# Side-chain replacements in a minibinder against a Cystobacterineae kinase

The target is a serine/threonine protein kinase from Cystobacterineae, and the sequence shown may be a single domain of it. The site is a surface of β-strands and neighboring loops, and the binder is an 82-residue helical miniprotein.

Target sequence: MRIIKRSLLCLCGALLLTTSFGCPATGAGRVALRPDGTPGPEECPEEALKAMRYLRLSVGDSALATLDVNQTDTSPITLYDGPVESMLDEDLGPLESPTRLYGRVWTGGSQVVIRYYAAHPPGGDKVPICAVARLAKGQLKKLPGSKPGMAILEFSVAGVYTVNEFR

Starting binder: QNNDDSDDFLEFVIKRLMKQARYLRKNAKNSPEAQEALREIIKLLMMLMFRDLSHSEIFRIIKEILRLIKFVKKMIKDSNHQ

Folding the sequences together gives this model.
């Protein structure tokens, strides 16, 4: 009596498989590199902009942070391309120390670039944000002995600055 | 020579840590442990401002100040239950 069921259900099954594997979850920081090895421009996602407005975390707010929660050495430290977990040493606006910051490191350019995409306050939910690490007005310098994929930094502490885009 | 992102960073750090120390001193009245730690923090900040230190010495002092700030914050919280 009904053959319509067979043709519709087969198509739905195939779509489910493709959506499971084909989702372009180009996670935060999956961005093309410039010729000099630095990450290219990246928009701050709308959900992060909304979350920062809700929290009253303003662009230009800053705080000191320990760059790598997994290194207890004082100085120098070594950072590698890829994911990084930093820890606030000061309050970043309404984000209390010790909030974890989740980001990525790029070592391919003349300076180290770190972009942060989420914050995890103790006892709270992870919140999307956009922030960068810098040395006050300067960028993160590499020391001699740095190589492709890894950078030696003089200080394990830097300033973290809230931004509304990554340039 | 004019450089320095490192010198600018040190000034930035000292200014921020001094501001935190003043705030915490105001709130540490009921904790002798916090008050003693704050005296040590001030001593370390004076070393950063007035001594000719190597970069590794500077970094060790900054990290010790940050550790002491965490300790002071904990002591103030504990004392506020009294």
């Amino acid at each position: 009596m009904r053959i319509i069921k067979r043709s519709l259900l087969c198509l739905c099954g195939a779509l489910l498989l493709t959506t499971s594997f084909g989702c372009p979850a180009t996670g935060a920081g999956r961005v093309a590199l410039r010729p000099d090895g630095t990450p290219g421009p990246e928009e701050c996602p709308e959900e992060a902009l909304k979350a920062m407005r809700y929290l009253r975390l303003s662009v230009g707010d800053s705080a000191l942070a320990t760059l790598d929660v997994n290194q207890t050495d004082t100085s120098p430290i070594t950072l590698y391309d890829g994911p990084v977990e930093s820890m606030l040493d000061e309050d970043l606006g309404p984000l209390e120390s010790p909030t974890r910051l989740y980001g990525r490191v790029w070592t391919g350019g003349s300076q180290v670039v770190i972009r942060y995409y989420a914050a995890h306050p103790p006892g709270g939910d992870k919140v999307p944000i956009c922030a960068v690490a810098r040395l006050a007005k300067g960028q993160l310098k590499k020391l001699p002995g740095s190589k492709p994929g890894m950078a030696i930094l003089e200080f394990s502490v830097a300033g973290v600055y809230t931004v509304n885009e990554f340039r | 020579q004019n450089n320095d992102d490192s010198d600018d960073f040190l000034e930035f750090v000292i200014k921020r840590l001094m501001k935190q120390a003043r705030y915490l001193r105001k709130n540490a009245k009921n904790s002798p442990e916090a008050q003693e730690a704050l005296r040590e923090i001030i001593k370390l900040l004076m070393m950063l401002m007035f001594r000719d230190l190597s970069h590794s010495e500077i970094f060790r002092i900054i990290k010790e100040i940050l550790r002491l700030i965490k300790f002071v914050k904990k002591m103030i919280k504990d004392s506020n239950h009294q």

All structures and outcomes are computed, and none has been confirmed by experiment. Each round modifies the best design so far, called the reference, and is compared with it. Replacements always refer to the binder.

## Helices 1 and 3

Round 1 tests D4E, which is predicted to bind about as strongly as the reference, here the starting design. The replacement lengthens an acidic side chain early in helix 1. Neither design has a reliable pose on the target, and the reference stays.

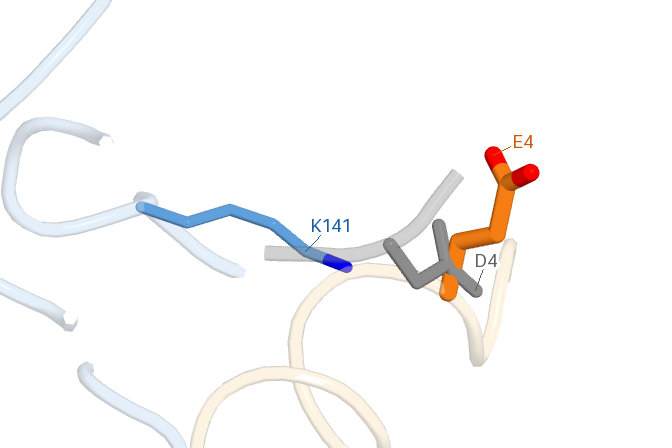
D4E near target K141, with the old side chain gray, the new one orange and target residues blue. Here and below, any dashes link polar atoms that lie close in one sampled model; the text counts only contacts that most of the models share.

In round 2, the predicted effect of D4S+L17R on binding is unfavorable. The pair removes a negative charge from helix 1 and turns a hydrophobic residue positive. With no dependable pose, contacts cannot explain the loss, and the pair is dropped.

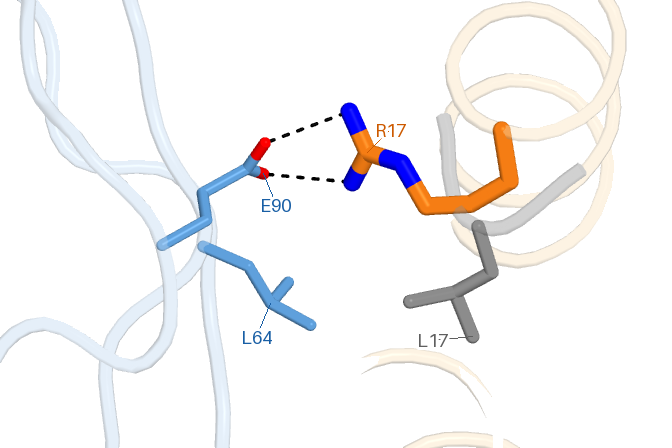
L17R with target L64 and E90.

Were the binder to take on R16A+L66R in round 3, the expected result would be a loss of binding. Helix 1 gives up an arginine, while helix 3 gains one in place of a leucine. The pose remains uncertain, and neither replacement is kept.

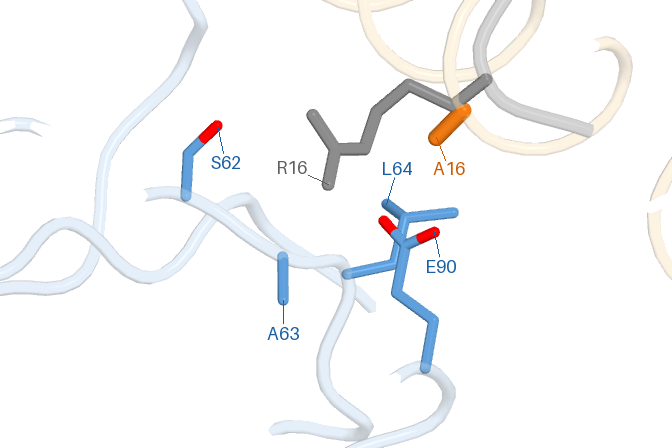
R16A with target S62, A63, L64 and E90.

The round 4 variant, F9V+F59Y, performs worse than the reference in the prediction. It removes an aromatic ring from helix 1 and adds a hydroxyl to one on helix 3. No pose settles, their separate effects are unknown, and both are discarded.

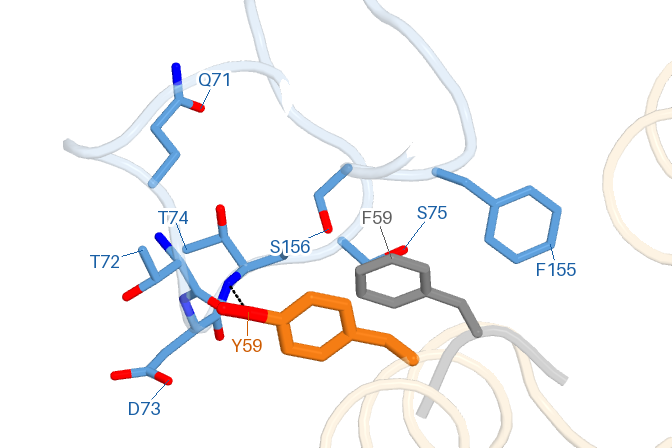
F59Y with target S75, F155 and S156.

Round 5 tests F59S, which is predicted to bind more strongly and becomes the reference. A confident pose now appears, with the serine on helix 3 hydrogen bonding to target S75 and the backbone of target S156. A small polar residue plausibly lets the helix approach these loops where a ring would obstruct it.

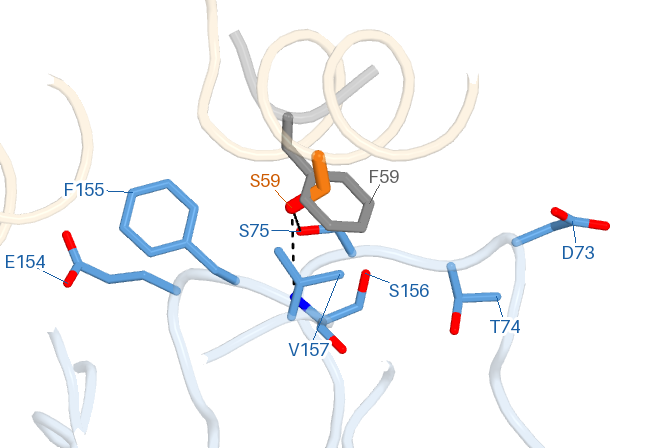
F59S with target S75, F155 and S156.

## Contacts along the strands and flanking loops

In round 6, the predicted effect of L66I is unfavorable. Binder L66, on helix 3, packs against target L64, D89 and E90, whereas the isoleucine variant has no reliable pose. Isoleucine is similarly hydrophobic but branches nearer the backbone, which suggests that shape matters here. Leucine stays.

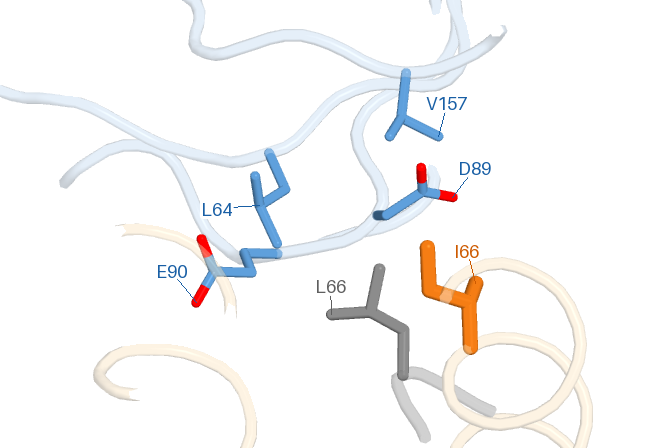
L66I with target L64, D89 and E90.

Adopting D5N+V13I in round 7 would bring a large predicted loss of binding. On helix 1 of the reference, D5 grazes target Q111 and G138, and V13 rests against target L64. The variant's pose is uncertain and it is rejected. Either the lost charge or crowding by the larger isoleucine could be responsible.

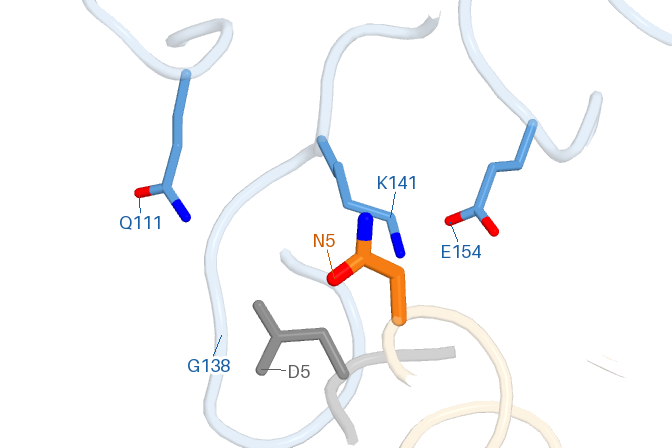
D5N with target Q111, G138 and K141, the variant laid onto the earlier design's pose.

The round 8 variant, Q20M+L66E, is computed to perform far worse than the reference and is set aside. Methionine cannot reproduce the hydrogen bond from Q20, on helix 1, to target E90. Glutamate at binder position 66 would put a negative charge beside target D89 and E90. Either change might account for the loss of a defined pose.

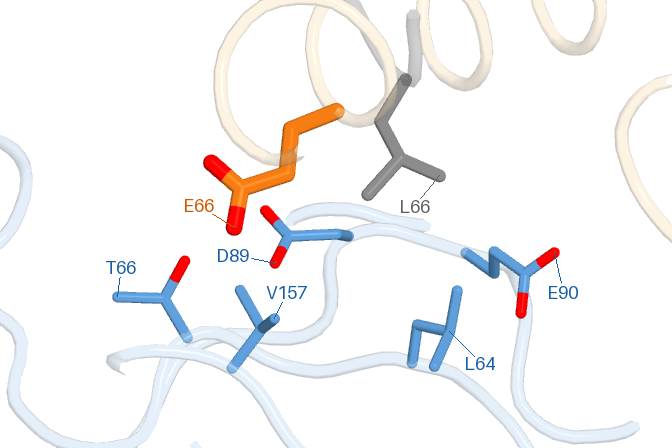
L66E with target L64, D89 and E90, the variant laid onto the earlier design's pose.

Round 9 tests S59R, which is predicted to bind far more weakly. The serine's hydrogen bonds to target S75 and S156 give way to an unresolved pose. Phenylalanine, tyrosine and arginine at this position all accompany uncertain poses, which points to limited room. Serine is retained.

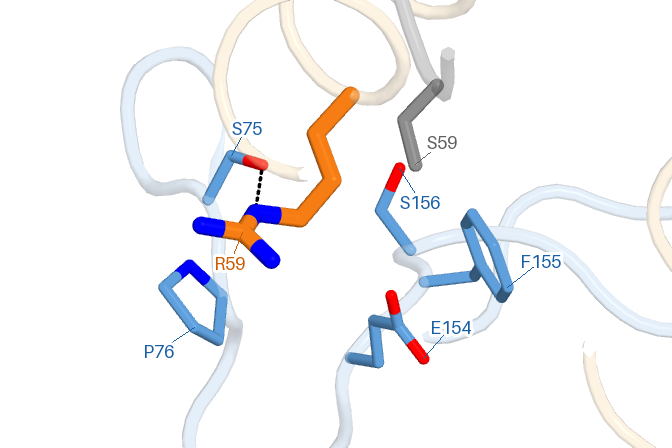
S59R with target S75, F155 and S156.

In round 10, the predicted effect of D5E+H55R is unfavorable, and the pair is dropped. D5 makes only glancing contact, while H55, on helix 3, hydrogen bonds to target E154 and packs against it and F155. Arginine could in principle pair with that glutamate, yet no reliable pose emerges. The histidine ring may fit better, although D5E could also be the cause.

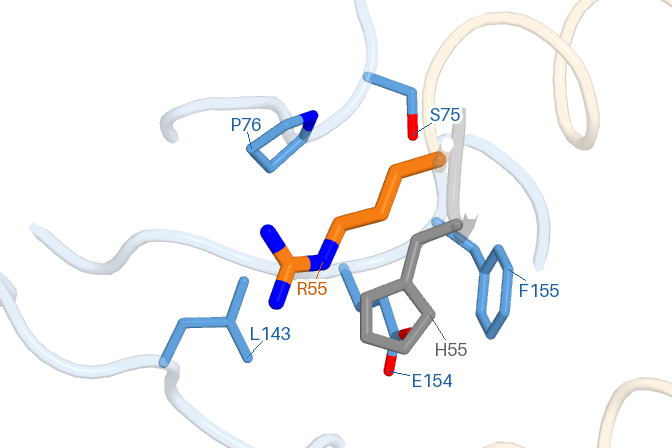
H55R with target E154 and F155.

Taking on S56N in round 11 would leave predicted binding essentially unchanged. Binder S56, on helix 3, packs against target S75 and hydrogen bonds to its backbone. Asparagine keeps only the packing, so that bond appears dispensable. The reference stays.

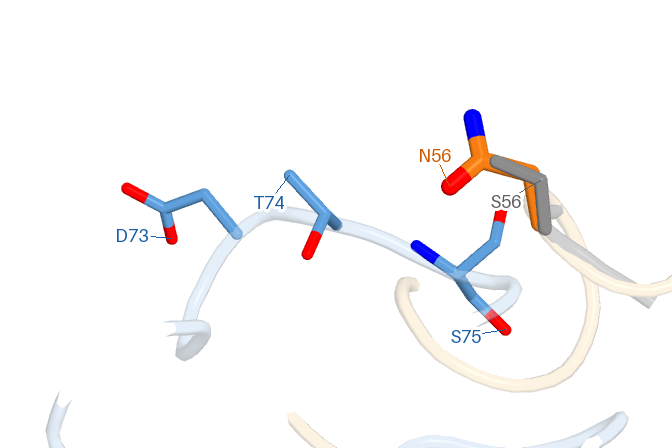
S56N with target D73, T74 and S75.

## The middle of helix 1 and the end of helix 3

The round 12 variant, R16L, is computed to perform far worse than the reference. Binder R16 forms a salt bridge with target E90, hydrogen bonds to the side chain and backbone of target S62, and packs on target L64 and E90. Leucine offers neither charge nor side-chain hydrogen bonds, which probably explains why the pose becomes uncertain. Arginine is kept.

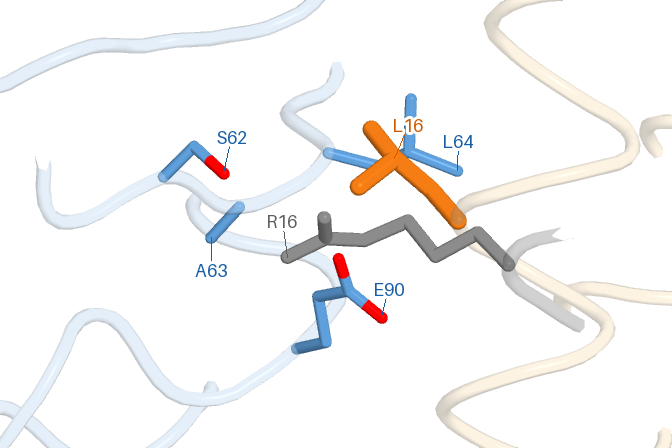
R16L with target S62, L64 and E90.

Round 13 tests F12M, which is predicted to bind more strongly and becomes the reference. Phenylalanine on helix 1 packs against target A136, whereas methionine only brushes target L64 and Y161. Elsewhere, binder D5 gains a hydrogen bond to the backbone of target G138, and binder S59 loses its bond to target S75. The binder may sit slightly differently, but these contacts do not clearly explain the gain.

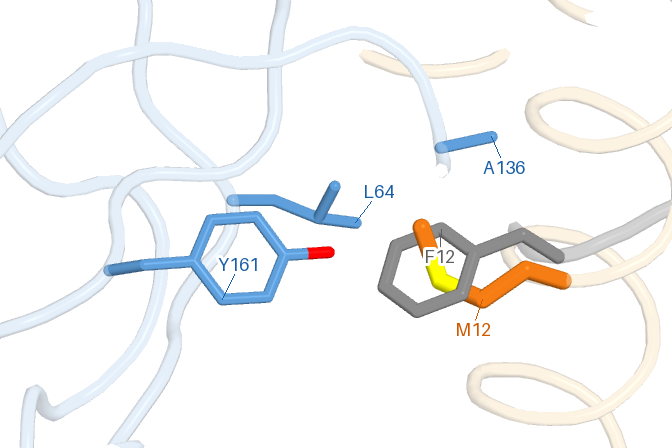
F12M with target L64, A136 and Y161.

In round 14, the predicted effect of M12W+K70R is strongly favorable, and both are carried forward. Tryptophan turns methionine's light contact into packing against target L64 and G159, where the absence of a glycine side chain may leave room for a broad ring. On helix 3, K70 hydrogen bonds to target S97, whereas arginine forms a salt bridge with target D89 and hydrogen bonds to its backbone. Both changes look useful, but their contributions cannot be separated.

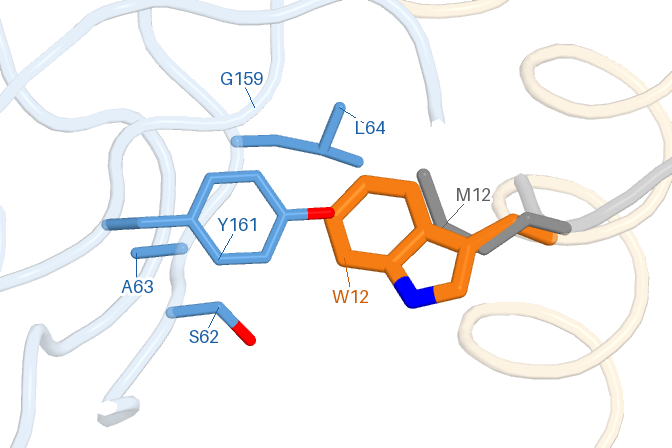
M12W with target L64, G159 and Y161.

## Helix 2 and the middle of helix 3

Were the binder to take on I42N in round 15, predicted binding would weaken, so isoleucine stays. Neither residue at this helix 2 position makes steady contact with the target, and binder W12 even gains packing on target Y161. The contacts do not explain the loss, but a polar residue may disturb the binder's own helical packing.

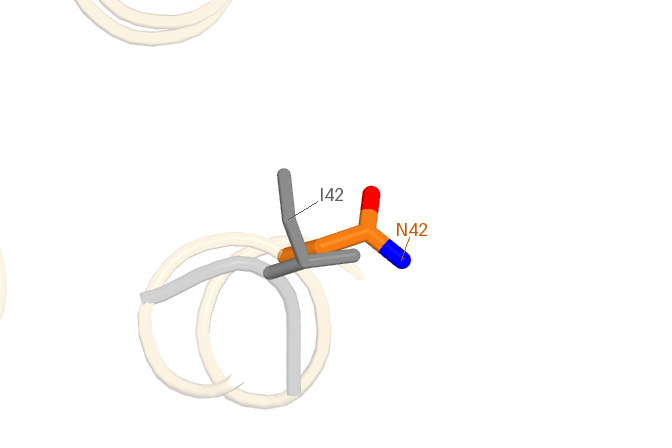
I42N, with no target residue close enough to be drawn.

The round 16 variant, K63V, is computed to perform about on par with the reference and is not adopted. Binder K63 packs on target T66 and V157 and hydrogen bonds to target S156 and the backbone of target T72. Valine packs on target D73 instead.

Helix 1 also rearranges its contacts. W12 gains target A63, L17 gains target L64 as F9 loses it, R16 loses a hydrogen bond to target S62, and Q20 trades target E90 for the backbone of target D89. These gains and losses may roughly cancel.

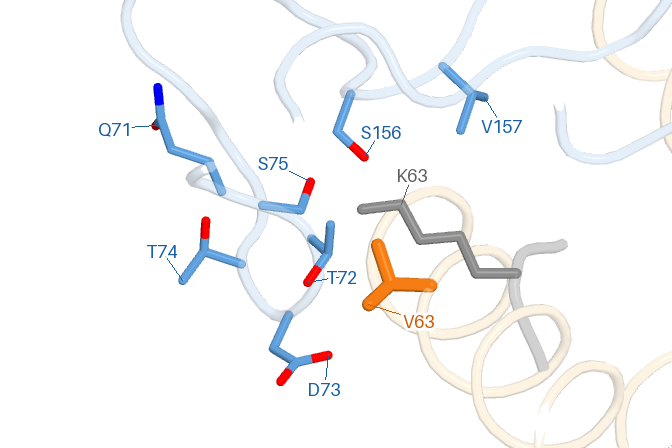
K63V with target T72, D73, S156 and V157.

## The resulting interface

The best design is the round 14 variant, which differs from the start by F12W+F59S+K70R. It has a confident modelled interface and is predicted to bind far more strongly than the starting design.

Final binder: QNNDDSDDFLEWVIKRLMKQARYLRKNAKNSPEAQEALREIIKLLMMLMFRDLSHSEISRIIKEILRLIRFVKKMIKDSNHQ

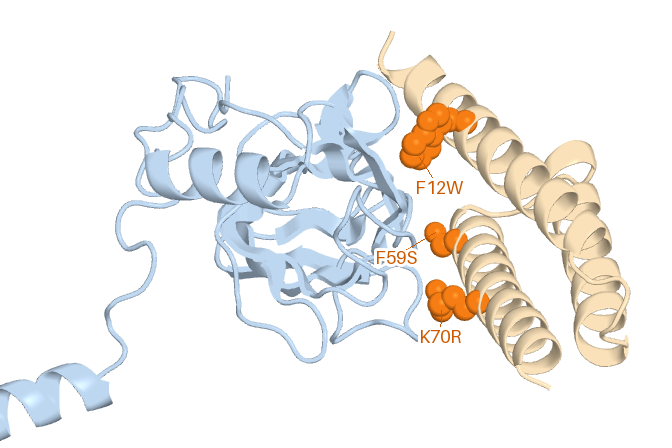
The final complex, with the target pale blue, the binder pale orange and side chains that differ from the start as orange spheres.

The predictions favor hydrophobic side chains from helices 1 and 3 over target L64, L135 and F155 through G159. Binder F9, W12, V13, I58, I62 and L66 supply this packing, with leucine preferred to isoleucine at position 66.

Around that patch, the predictions favor polar partners. Binder R16 and R70 pair with target E90 and D89, respectively, and Q20 also hydrogen bonds to target E90. At the other end, binder H55 and S6 meet target E154 and F155, while N2 and D5 reach target Q111 and G138. Binder position 59 is best kept small and polar beside the backbone of target S156, whereas positions 56 and 63 tolerate the alternatives tried.

The predictions argue against bulk at binder position 59, loss of arginine at 16 and a polar residue such as asparagine at 42. Charge at 66 also looks unfavorable, although it is tested only alongside other replacements.